# A nanobody against a DUF551 domain, edit by edit

The nanobody covered a surface where a helix lies beside a set of strands in its target, a DUF551 domain-containing protein from Gammaproteobacteria. Hydrophobic side chains there sit among charged ones, most of them acidic. All structures and binding effects described here were computed, not measured.

Target sequence: MNWIEIKEKYPEQWLLVEADKAHTTPSKRRHLDRISVLEQCSDGSSAFKSYREILNVFPDREYYYVHTS

Starting nanobody: DVQLQESGGGLVQAGGSLRLSCAASGSIDNFFMTGWWRQAPGKEREFVARIFKDGVIHLADSVKGRFTISIDSAENTLALQMNRLKPEDTAVYYCFAYRGRFYWGQGTQVTVSS

This is the structural model for those sequences.
């Protein structure tokens, strides 16, 4: 899914996501091309805890915790 | 609390096949991600394969084309089909599941003889 599709499907909530495909634009922004939703989180604090936990196991994968609003 | 139990390990000749299974005490469909890691003697743990709840699959480069990961919802198991096995595949294989935290199995030994 791309980010637009994710915001439509999961409005107004915290997510933990993995970027399956991404690139850095000439303006040095990270653009996420393909995203897997790993977890719908109850709040930002739980999203951050899940983010840290998954990075400990997969430190070379690209994860984000984000709010869709 | 979730319990994971691996089965299907054993001794096999190079070029052979094995199928590992991981049984979960809770519903395996409730996890966001499930998969396999392995550790050979004297080496660091190595990622093997994982499957996301949405069906996306990631395989380590060393096993692509040889290993297949799947979920059997009817049997409530995660499976790893291992074909064209090599001596380098010799390791203890651990299943894992993720939902807010990681759950790990105790491991099953796979030994590939030349």
């Amino acid at each position: 899914m791309n980010w637009i599709e994710i915001k439509e499907k999961y409005p107004e909530q915290w997510l933990l996501v993995e970027a399956d495909k991404a690139h850095t634009t000439p303006s040095k922004r990270r653009h996420l091309d393909r995203i897997s939703v790993l977890e719908q989180c109850s709040d930002g604090s739980s999203a951050f805890k899940s983010y840290r936990e998954i990075l400990n196991v997969f430190p070379d994968r690209e994860y984000y915790y984000v709010h869709t609003s | 609390d979730v319990q994971l139990q691996e089965s299907g390990g054993g001794l096999v000749q190079a070029g052979g096949s094995l199928r590992l299974s991981c049984a979960a005490s809770g519903s395996i469909d409730n996890f966001f991600m499930t998969g396999w890691w392995r550790q050979a003697p004297g080496k660091e743990r190595e990622f093997v394969a994982r499957i996301f709840k949405d069906g996306v699959i990631h395989l380590a480069d060393s096993v692509k084309g040889r290993f297949t990961i799947s979920i059997d919802s009817a049997e409530n198991t995660l499976a790893l089909q291992m074909n064209r096995l090599k001596p380098e595949d010799t390791a203890v294989y651990y299943c894992f599941a993720y939902r807010g935290r990681f759950y790990w199995g105790q491991g099953t030994q796979v030994t590939v003889s030349s």

Residues are numbered sequentially along each chain, not by an antibody scheme. At the start, the binder's M33 (CDR1), F96 and F102 (CDR3), and framework residues W37, F47 and W104 gathered around a patch formed by target I54, V57 and F58. Binder F32, R50, F52 and Y98 reached the neighbouring strands.

## Trial 1: R50W and F102R

Due to R50W and F102R, the predicted interaction was severely undermined. In CDR2, R50 had formed a salt bridge with target E18 and a hydrogen bond to target Y63, while F102 had rested against target E53, I54, V57 and F58. The variant could not be placed reliably, so its contacts were unknown. Removing a paired charge and pushing a new charge into a hydrophobic patch could each have been costly.

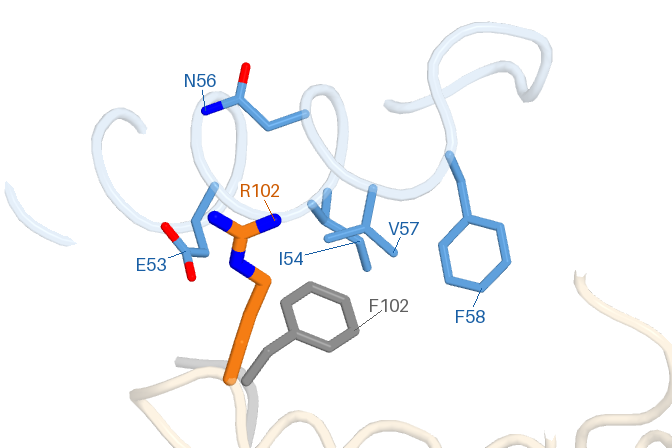
F102R is overlaid on the earlier pose near target E53, I54, V57 and F58, with the old side chain gray, the new one orange and target residues blue. In every panel, a dashed line is a polar contact in that particular model; some don't hold up in repeat predictions, and the text doesn't count them.

## Trial 2: R50K and F96E

For the R50K and F96E variant, the computed verdict was a badly impaired binder. No dependable binding pose emerged. Lysine kept the positive charge at binder position 50, though it has fewer hydrogen-bonding options than arginine. Glutamate replaced a ring that had leaned on target F58, and the cost of burying a carboxylate there may have contributed.

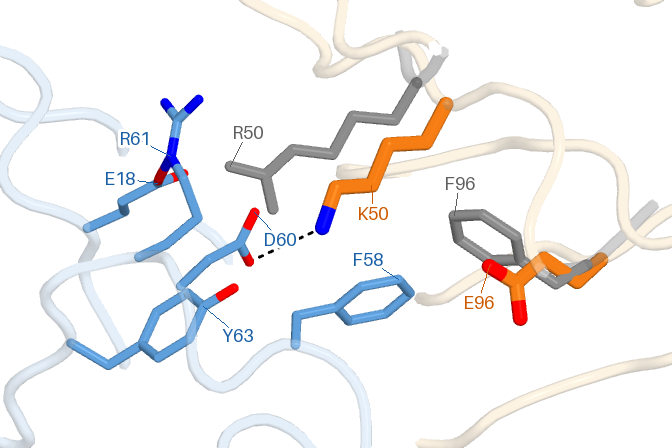
R50K and F96E are shown with target E18, F58, R61 and Y63.

## Trial 3: F96V and R101Y

F96V and R101Y, both in CDR3, greatly weakened predicted binding. The variant's position on the target was uncertain. R101 had only grazed target E53, whereas F96 had lain against target F58. Valine is hydrophobic but may have been too short to replace the ring, although the new tyrosine could also have interfered.

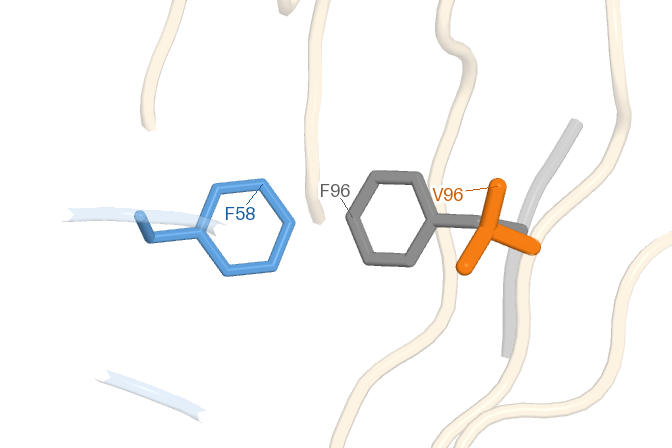
F96V is shown beside target F58.

## Trial 4: F32L, Y98H and F102D

With F32L, Y98H and F102D in place, the nanobody was predicted to bind far more loosely. F32 had covered target L38 and E39, and Y98 had hydrogen-bonded to that glutamate while touching target I54. Aspartate at binder position 102 seemed a poor match for both the helix's hydrophobic face and its acidic E53. With three edits and no trustworthy pose, the cause remained open.

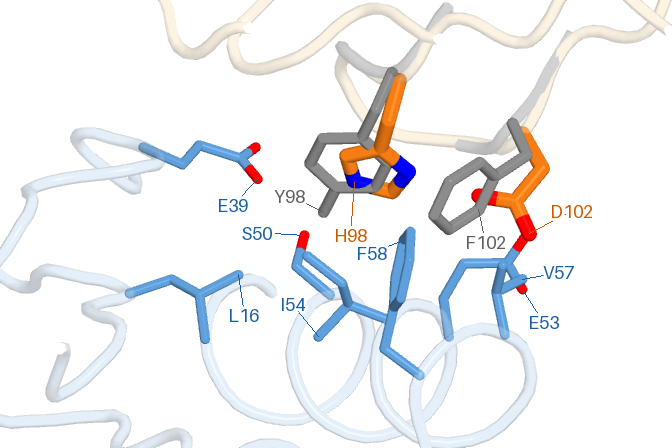
Y98H and F102D are overlaid on the earlier pose near target E39, E53, I54 and F58.

## Trial 5: R50L and F96K

R50L and F96K yielded a binder expected to grip much less firmly than the starting nanobody, which remained the best design so far. The modelled complex was too uncertain to read. Chemically, leucine could not replace arginine's polar links to target E18 and Y63, and lysine brought a charge to a position that had faced target F58.

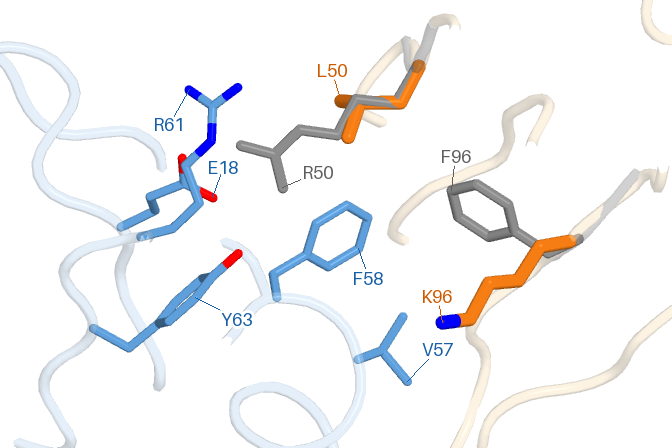
R50L and F96K are overlaid on the earlier pose near target E18, F58, R61 and Y63.

## Trial 6: Y98W and R101S

Due to Y98W and R101S, the predicted interaction was reinforced, and both edits were carried forward. W98 gave up tyrosine's hydrogen bond to target E39 for one to the backbone of target L38, and its larger ring contacted target L38, S50, E53 and I54. S101 hydrogen-bonded to target E53, which arginine had merely brushed.

Elsewhere, binder F32 gained contact with target V37 and Q40, while binder M33 lost target I54. Tryptophan plausibly filled the space between strand and helix better, but serine may have shared the credit.

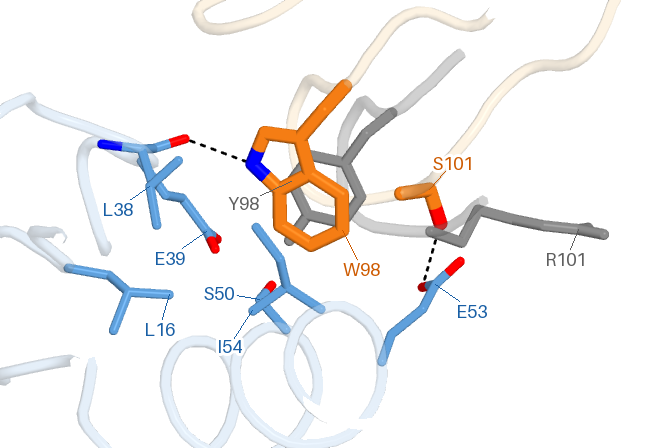
Y98W and R101S are shown with target L38, E39, S50, E53 and I54.

## Trial 7: M33I, F52L and V56I

For M33I, F52L and V56I, the computed verdict was an improved binder, which became the best design so far. I33 and L52 both kept contact with target L38 but let go of target F58 and S36, respectively. In CDR2, I56, one carbon larger than valine, reached target R34 as well as D20.

Unedited residues changed partners too. Binder H58 now lay against target R61 and hydrogen-bonded to it, W98 traded packing on target L38 for L16, and F32 lost target Q40. The gain may have reflected this broader resettling.

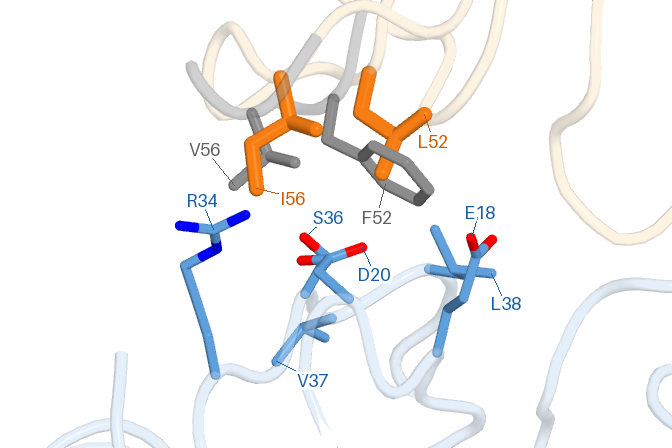
F52L and V56I are shown with target D20, R34, S36 and L38.

## Trial 8: I56V, W98Y and S101R

I56V, W98Y and S101R weakened predicted binding and were not kept. All three restored starting residues. V56 no longer reached target R34 and only skimmed D20. Y98 recovered its hydrogen bond to target E39 but lacked tryptophan's contacts with target S50, E53 and the L38 backbone. Binder position 101 scarcely met target E53 either way, so the smaller side chains at 56 and 98 were the likelier causes.

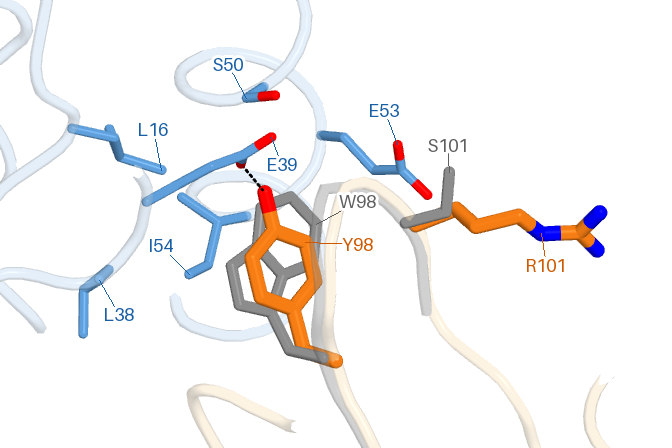
W98Y and S101R are shown with target L16, E39, S50, E53 and I54.

## Trial 9: H58T and F102L

Once H58T and F102L were introduced, the nanobody was modelled to bind far more loosely. Binder T58 lost histidine's hydrogen bond to target R61 and hardly reached that residue. L102 preserved the backbone hydrogen bond to target E53, but its packing shrank to target V57 alone. Binder L52 and W104 also lost their contacts with target L38 and V57, respectively. Leucine, though hydrophobic, apparently could not cover the helix as a flat ring did.

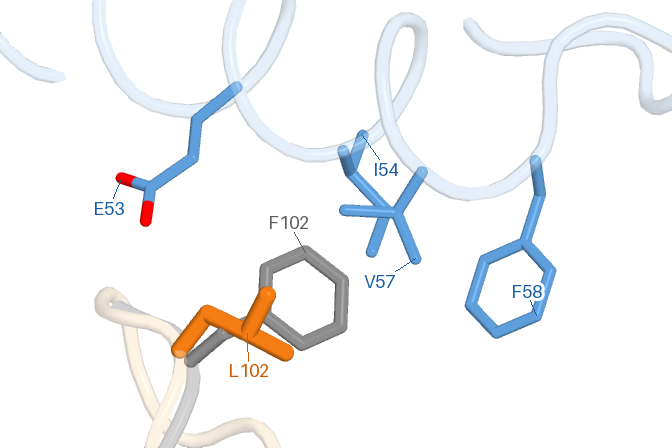
F102L is shown with target E53, I54, V57 and F58.

## Trial 10: F32A and G100D

F32A and G100D yielded a binder predicted to grip more firmly than the best design so far, and both were retained. In CDR1, A32 still touched target L38 but no longer E39. In CDR3, D100 stayed at the fringe of target E39, S50 and E53, as glycine had.

Binder S101 regained its hydrogen bond to target E53. However, L52 lost its packing on target L38, W98 its hydrogen bond to that residue's backbone, and W104 its contact with target V57. The contacts did not readily explain the improvement.

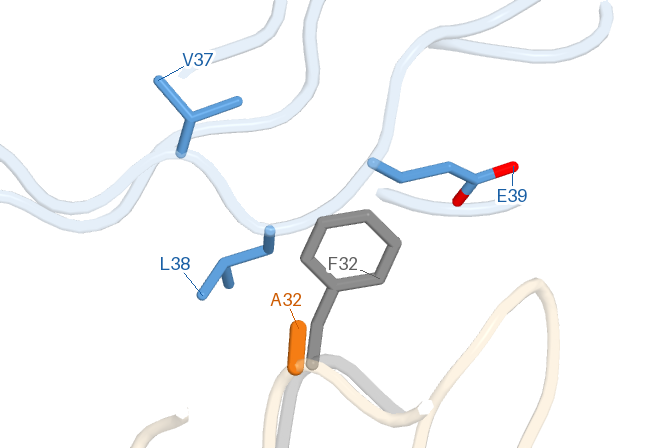
F32A is shown with target V37, L38 and E39.

## Trial 11: D54H, H58K and D100Q

Due to D54H, H58K and D100Q, the modelled interaction was sharply undermined. In CDR2, replacing D54 removed an acid from beside target D20, but also removed a hydrogen bond to target S36, and histidine found no lasting partner. Binder K58 put a positive charge near target R61 in place of a hydrogen bond. Q100 rested on target E39, while S101 lost its bond to target E53. The lost bonds and new repulsion probably outweighed any gains.

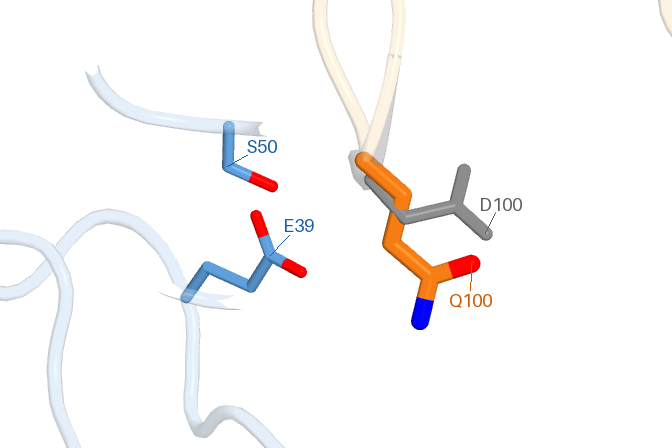
D100Q is shown with target E39 and S50.

## Trial 12: L52E and W98F

For L52E and W98F, the predicted verdict was a heavily impaired binder. E52 placed a negative charge near target E18 and D20, where leucine had made only glancing contact. F98 kept target L16, S50 and I54 but exchanged E53 for E39.

Binder D100 gained hydrogen bonds to target E39 and S50, though it also approached the charge of E39. Binder I33 and I56 lost their packing on target L38 and D20, respectively. Repulsion among acids was a plausible cause, alongside the smaller ring.

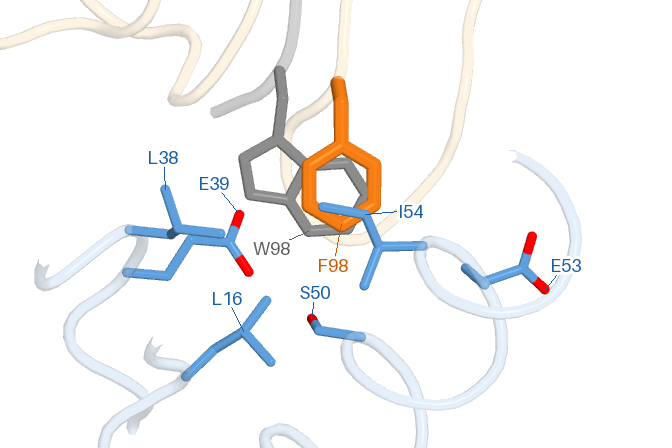
W98F is shown with target L16, E39, S50, E53 and I54.

## Trial 13: R50K and L52I

R50K and L52I greatly weakened computed binding. K50 kept the salt bridge to target E18, the hydrogen bond to Y63 and the contact with F58. It stopped packing against target R61 while remaining near its charge. I52 gained contact with target S36. Such modest changes did not explain so large a drop, though arginine's flat guanidinium group can stack against another arginine in a way lysine cannot.

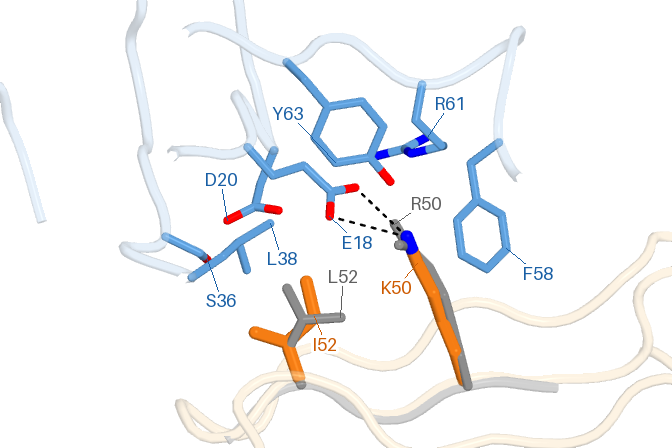
R50K and L52I are shown with target E18, S36, F58, R61 and Y63.

## Trial 14: W98L and S101K

With W98L and S101K in place, the nanobody was expected to bind much more loosely. Tryptophan had spanned target L16, S50, E53 and I54, whereas leucine reached only I54. K101 lost serine's hydrogen bond to target E53 and formed no salt bridge despite its opposite charge. Binder I56 also slipped off target R34. Both edits appeared to thin the interface.

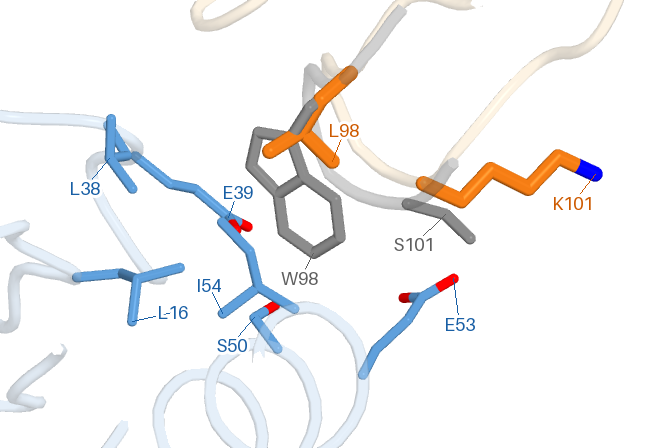
W98L and S101K are shown with target L16, S50, E53 and I54.

## Trial 15: A32V, F96N and W98Q

A32V, F96N and W98Q yielded a binder predicted to grip far less firmly than the best design so far. No reliable arrangement of the complex was found. Valine added bulk at a position facing target L38, but the likelier problem was that polar amides replaced the rings that had covered target F58, L16 and I54.

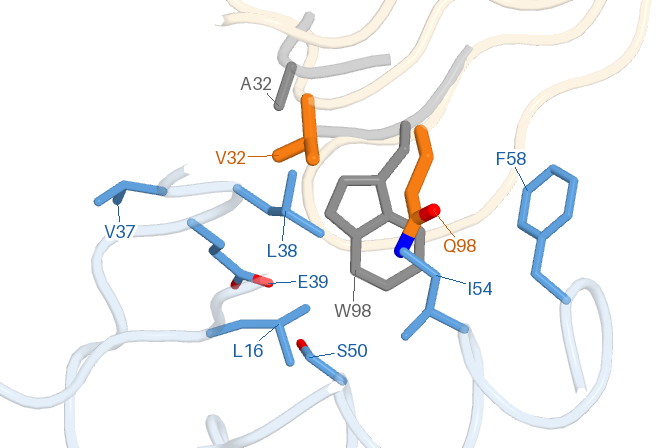
W98Q and A32V are overlaid on the earlier pose near target L16, L38, S50 and I54.

## Trial 16: R50G and F102M

Due to R50G and F102M, the predicted interaction was severely undermined. The variant had no well-defined placement. Glycine left no side chain to pair with target E18 or Y63, and flexible methionine may have been a poor substitute for a rigid ring on the target's helix.

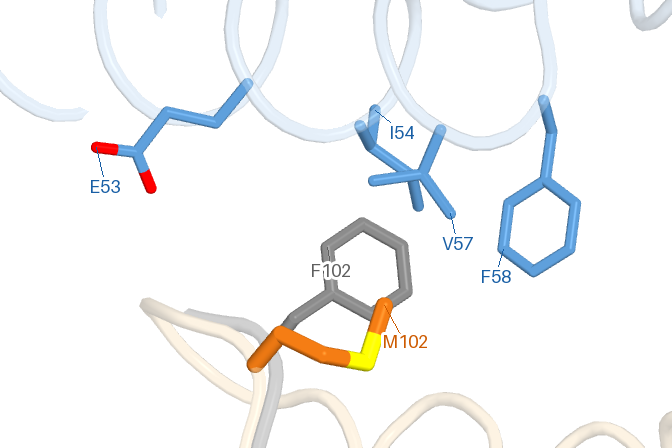
F102M is shown with target E53, I54, V57 and F58.

## The final design

The best design overall came from trial 10 and was predicted to bind far better than the start. It carried F32A, M33I, F52L, V56I, Y98W, G100D and R101S.

Final sequence: DVQLQESGGGLVQAGGSLRLSCAASGSIDNFAITGWWRQAPGKEREFVARILKDGIIHLADSVKGRFTISIDSAENTLALQMNRLKPEDTAVYYCFAWRDSFYWGQGTQVTVSS

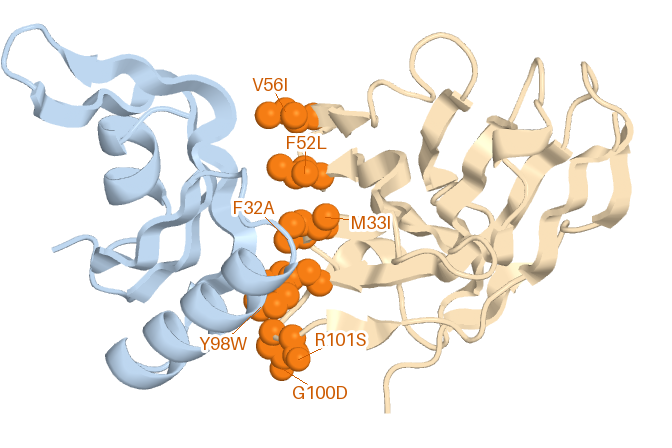
The whole final complex is shown with the target pale blue, the binder pale orange and side chains that differ from the start as orange spheres.

## What this target wants from a binder

Because edits always came in groups, preferences at single positions are inferences. The predictions favored aromatic cover for target I54, V57 and F58, supplied by binder F96, W98 and F102 alongside the unedited W37 and F47. At binder position 98, they favored tryptophan, which reached from strand to helix.

Around that core, they favored binder R50 facing target E18 and Y63, and hydrogen bonds from binder D54, H58 and S101 to target S36, R61 and E53, respectively. Aliphatic side chains served at binder positions 32, 33, 52 and 56, where aromatic bulk appeared unnecessary.

The predictions argued against shrinking the core rings or making them polar, and against adding an acid beside target E18 and D20 or a lysine beside target R61. They also disfavored every variant that replaced binder R50, even with lysine.